Side-chain changes in a minibinder against an HPF/RaiA family protein

The target was an HPF/RaiA family ribosome-associated protein from Oxalobacteraceae.

Target sequence: MQFDIRSESFELTTALHRYARRRLDFALSRFLPNLDNVCVRLIDENGPRGGIDKRCQVRLRLQGISEVIINTVATDLYVAIDRAADRAGNTVARRWARYKQSMRARMLPPHRSIEYVLAQ

Starting binder sequence: NEEEEEEKEERILAGLRRAVRRTKREIAEEKAKLANGEESEEEVINEIKDLLFDLLFTIALVMQNRLNPESENYRIAFKMMMKTFDALDELLEQ

All structures and effects of sequence changes described here were inferred from computer predictions, and none was measured.

The first design changed Phe53 to Leu in the binder's second helix and was predicted to be a weaker hit than the starting sequence. Neither could be placed reliably on the target, so the cost of the smaller side chain could not be traced to a contact. The starting sequence remained the running best.

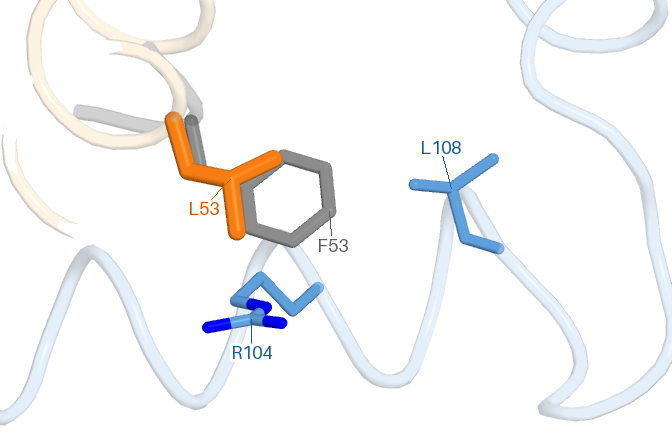
Binder Phe53 to Leu near target Arg104 and Leu108, with the old side chain gray, the new one orange and target residues blue. In every panel, a dashed line is a polar contact in that particular model; the text goes by what most predictions agree on, which may be fewer bonds.

With Asp89 changed to Leu in the binder's third helix, predicted binding held about level. Trading a charge for a hydrophobic group left the binder's position just as uncertain, and the change was not kept.

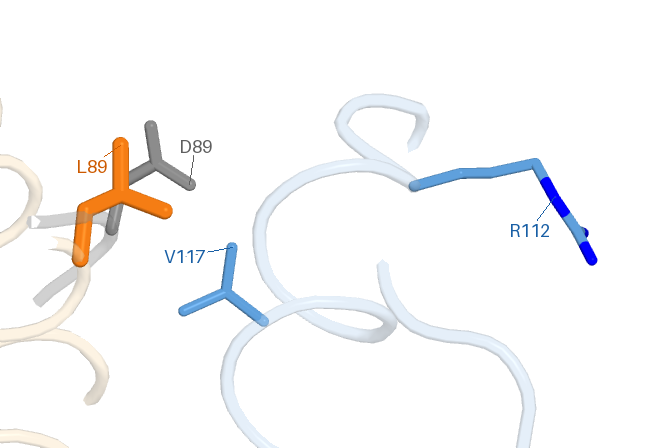
Binder Asp89 to Leu, with target Arg112 and Val117.

Following the change of Leu61 to Gly in the binder's second helix, the modelled complex was less stable. Glycine removes the side chain and tends to loosen a helix. Either effect might have mattered, but there was no dependable binding geometry in which to check.

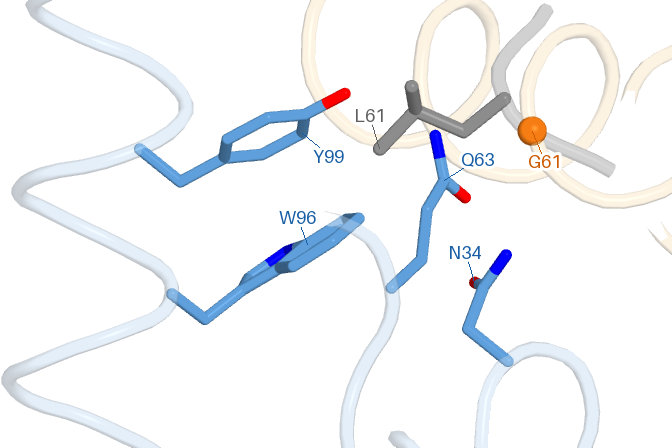
Binder Leu61 to Gly, with target Asn34, Gln63, Trp96 and Tyr99.

Changing Arg18 to Gln in the binder's first helix appeared unfavorable to predicted binding. The change removed a positive charge, but with the complex still ill defined, no lost interaction could be identified. Arg18 stayed.

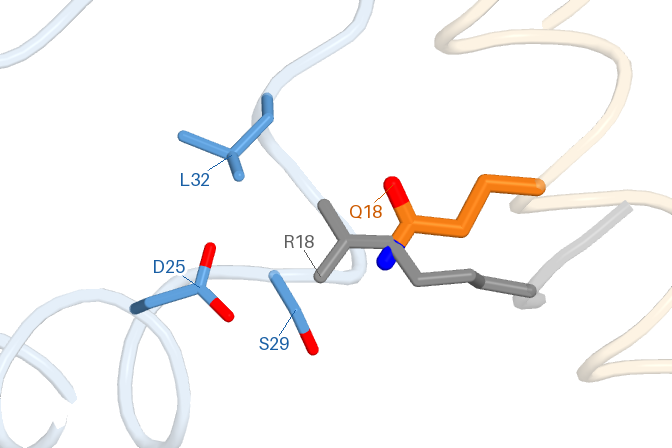
Binder Arg18 to Gln, with target Asp25, Ser29 and Leu32.

After Lys49 was changed to Phe in the binder's second helix, predicted affinity improved greatly. The binder now took up a well-defined position, with the new ring against target Arg104, Leu108 and Ile114. Phenylalanine can cover both hydrophobic side chains and the aliphatic stem of an arginine, whereas lysine would have brought one positive charge toward another. This probably explained the gain, and the design became the running best.

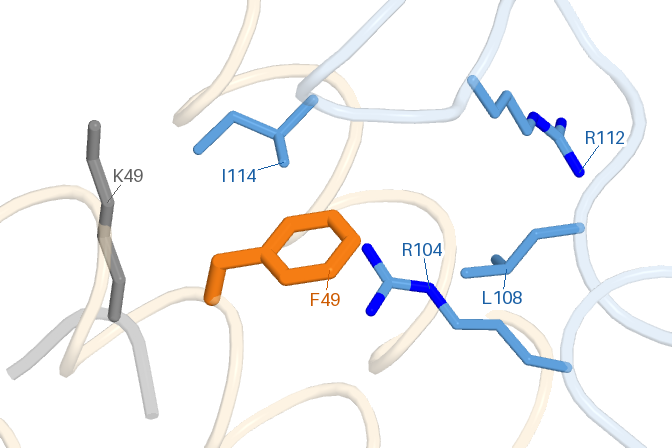
Binder Lys49 to Phe, with target Arg104, Leu108, Arg112 and Ile114.

With Ile45 changed to Leu, one turn earlier in that helix, predicted binding was on par with that of the running best. Isoleucine had only grazed target Ile114, and leucine settled against it more fully. The closer contact brought no evident benefit, and Ile45 was retained.

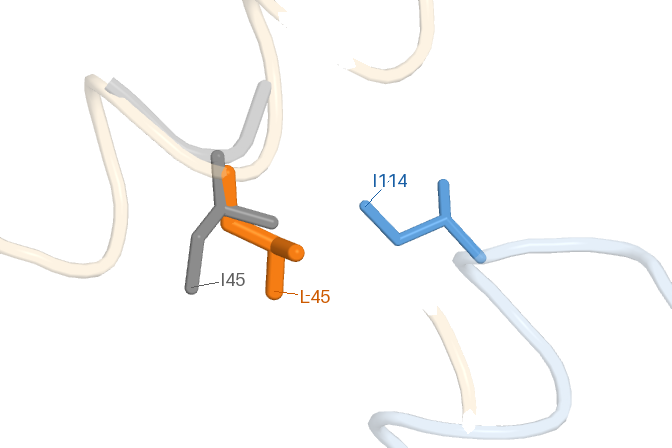
Binder Ile45 to Leu, with target Ile114.

The binder with Asn65 changed to Gln, in its second helix, was predicted to be a much weaker hit than the running best. Asn65 had rested against target Gln63, and with glutamine the complex lost its defined arrangement. The longer amide may have fitted poorly, although so modest a contact did not readily explain so large a loss.

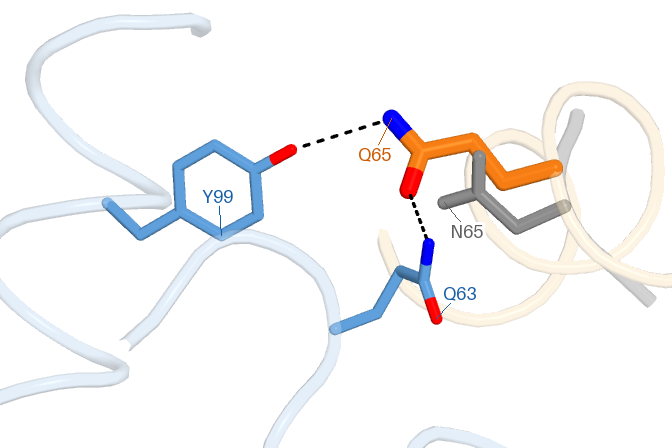
Binder Asn65 to Gln, with target Gln63 and Tyr99.

When binder Arg18 was changed to Lys and Leu61 to Trp, predicted binding worsened sharply. Arg18 had no consistent partner, whereas Leu61 had nestled against target Asn34, Trp96 and Tyr99. The variant could not be docked with confidence. Together with the earlier glycine result, this suggested that position 61 suited a medium-sized hydrophobic residue, though the lysine may have contributed.

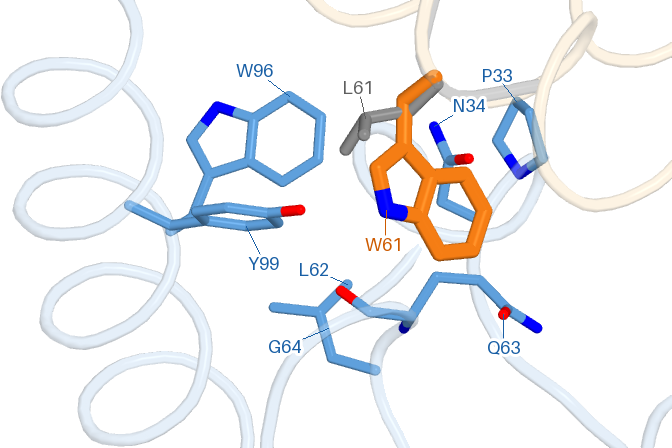
Binder Leu61 to Trp, laid onto the earlier design's pose, with target residues including Asn34, Trp96 and Tyr99.

Following the changes of binder Arg11 to Gln and Thr58 to Leu, the modelled complex was far less stable. Arg11, in the first helix, had merely brushed target Met1. Thr58, in the second, had lain against target Pro33 and Trp96 and formed a backbone hydrogen bond with Asn34. No clear binding mode survived. A bulkier leucine may have disturbed this close approach to the target's loop, but the changes were not tested separately.

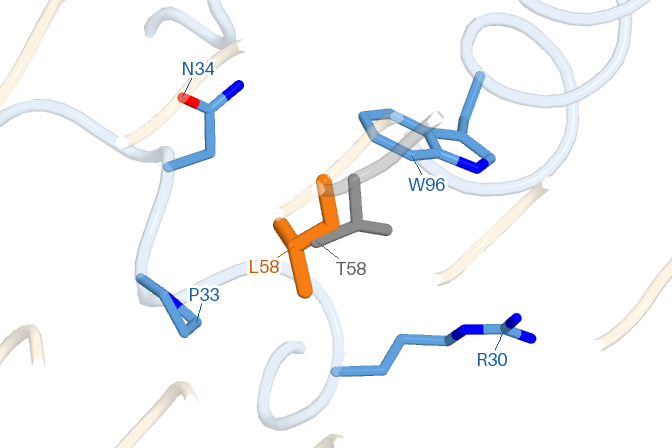
Binder Thr58 to Leu, with target Arg30, Pro33, Asn34 and Trp96.

Changing Leu56 to Glu and Arg66 to Lys, both in the binder's second helix, seemed highly unfavorable to predicted binding. Leu56 had covered target Met107. Arg66 had hydrogen-bonded to the backbone of target Pro33 and Leu35, formed a salt bridge with Asp36 and leaned on Gln63. Glutamate is a poor partner for methionine, and lysine keeps arginine's charge without its broad array of hydrogen-bond donors. Either could have explained why the binder no longer found a settled position.

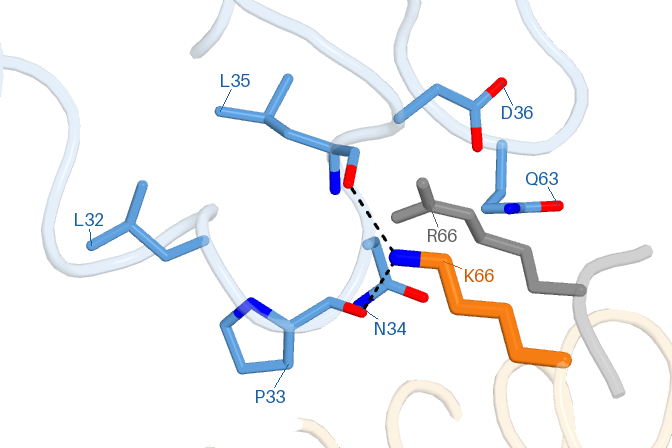
Binder Arg66 to Lys, with target residues including Pro33, Leu35, Asp36 and Gln63.

After Asn46 was changed to Leu in the binder's second helix, predicted affinity improved. Asparagine had scarcely reached target Ile114, while leucine lay against both Ile114 and Leu118, apparently extending the hydrophobic contact beside binder Phe49. Elsewhere, a close approach between the like charges of binder Arg22 and target Arg30 disappeared, which may also have helped. This design became the running best.

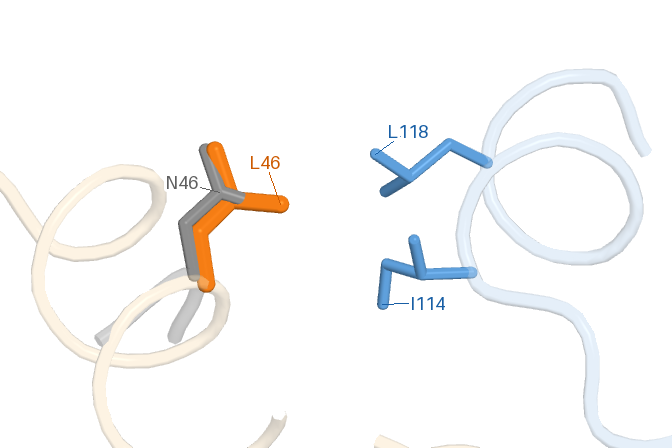
Binder Asn46 to Leu, with target Ile114 and Leu118.

With binder Leu61 changed to Ser and Arg66 to Tyr, predicted binding was much worse than that of the running best, and the binder's placement became uncertain. Serine offered little to replace leucine's contact with target Asn34, Trp96 and Tyr99. Tyrosine was unlikely to reproduce arginine's hydrogen bonds to the backbone of target Pro33 and Leu35. Both readings agreed with earlier losses involving these positions, although neither change was isolated.

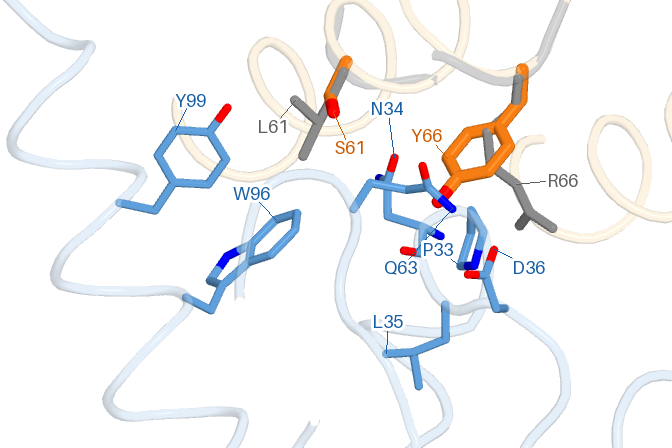
Binder Arg66 to Tyr and Leu61 to Ser, laid onto the earlier design's pose, with target residues including Pro33, Leu35, Trp96 and Tyr99.

The binder with Arg22 changed to Asp and Asp54 to Tyr was predicted to be a far weaker hit. Arg22, in the first helix, had lain alongside target Arg30. Asp54, in the second, had formed salt bridges with target Arg30 and Lys100 and a hydrogen bond with Trp96. The variant had no convincing placement. A large neutral ring plausibly broke this charged network, and any attraction between the new Asp22 and target Arg30 did not rescue the design.

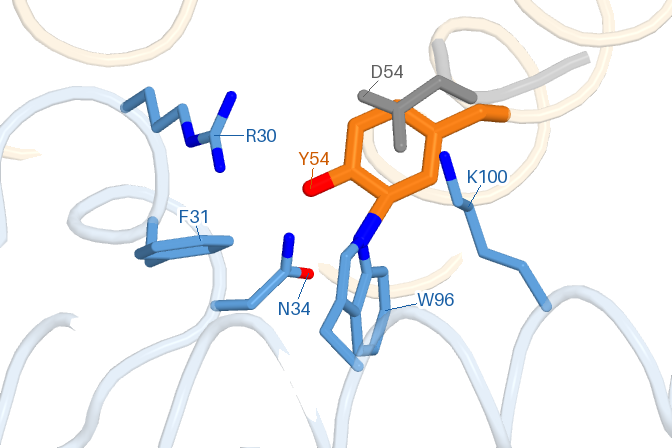
Binder Asp54 to Tyr, with target residues including Arg30, Trp96 and Lys100.

With Glu70 changed to Lys in a loop of the binder, predicted binding worsened. Neither residue made a persistent contact with the target, so the interface offered no direct explanation, and Glu70 was kept.

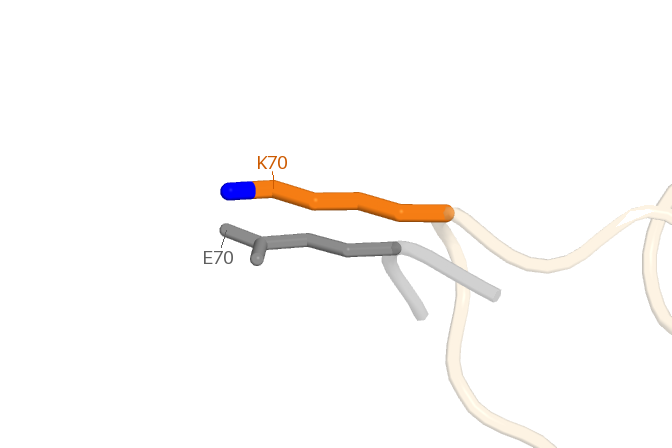
Binder Glu70 to Lys, with no target residue close enough to be drawn.

Following the changes of binder Gly15 to Leu and Met63 to Leu, the modelled complex was more stable. Glycine, in the first helix, had made only glancing contact with target Pro33, whereas leucine packed against both Leu32 and Pro33. Binder Arg18 also gained a salt bridge with target Asp25. Position 63, in the second helix, had no lasting target contact before or after. Added hydrophobic contact and a firmer first helix were plausible causes, but credit could not be divided, and both changes passed into the running best.

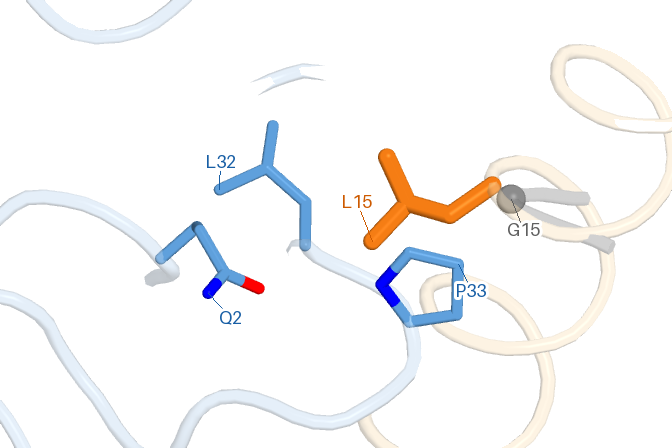
Binder Gly15 to Leu, with target Gln2, Leu32 and Pro33.

Changing binder Leu46 to Met seemed inconsequential for predicted binding. In the running best the leucine rested on target Ile114, and methionine lay on Leu118 instead. The patch apparently accepted either hydrophobic side chain, and leucine was retained.

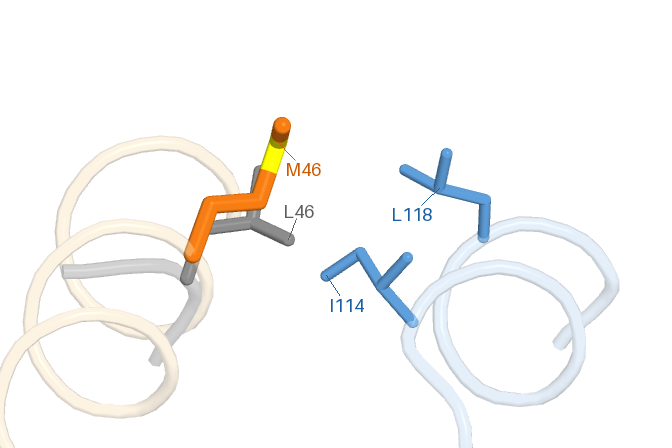
Binder Leu46 to Met, with target Ile114 and Leu118.

After binder Leu15 was changed to Phe and Phe53 to Met, predicted affinity fell steeply. Leu15 had fitted against target Leu32 and Pro33, and Phe53 had spread across target Lys100, Arg104, Met107 and Leu108. The variant's binding geometry was unresolved. A ring may have been too bulky at position 15, or methionine too narrow at position 53, where leucine had also fared worse.

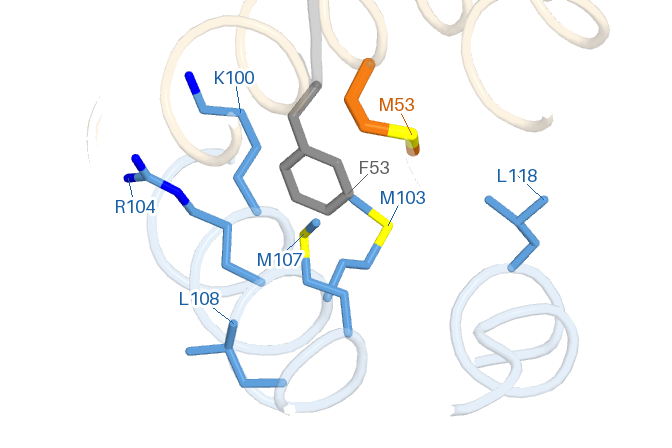
Binder Phe53 to Met, with target residues including Lys100, Arg104, Met107 and Leu108.

The best design overall combined Lys49 to Phe, Asn46 to Leu, Gly15 to Leu and Met63 to Leu. It was predicted to bind far better than the starting sequence, with a confidently modelled interface.

Final binder sequence: NEEEEEEKEERILALLRRAVRRTKREIAEEKAKLANGEESEEEVILEIFDLLFDLLFTIALVLQNRLNPESENYRIAFKMMMKTFDALDELLEQ

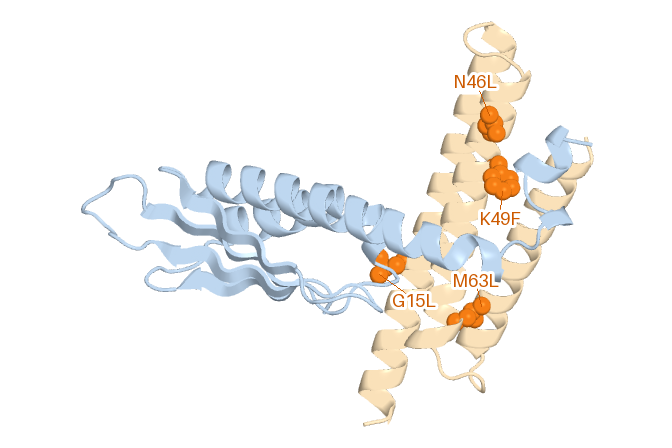
The whole final complex, with the target pale blue, the binder pale orange and side chains that differ from the start shown as orange spheres.

For this target, the predictions favored a binder whose second helix presented a long hydrophobic face. The clearest gain came from Phe49 against target Arg104, Leu108 and Ile114, supported by leucine or methionine at position 46. The face continued through binder Phe53 and Leu56 at target Met107, and through Phe57, which was never varied, and Leu61 at target Trp96 and Tyr99. On the first helix, Leu15 covered target Leu32 and Pro33.

The favored designs also kept specific polar partners: binder Asp54 between target Arg30 and Lys100, a compact Thr58 by Asn34, Asn65 against Gln63, and Arg66 at the loop from Pro33 to Asp36. Binder Arg18 paired with target Asp25, and on the third helix Asp89 paired with target Arg112, though its importance was not tested once the complex was well defined. The predictions argued against lysine at binder positions 49 and 70, loss of the ring at 53 and a longer amide at 65. With less certainty, since much of the evidence came from paired changes, they disfavored much smaller or larger residues at 61, extra bulk at 15 or 58, a charge at 56 and replacement of Asp54 or Arg66.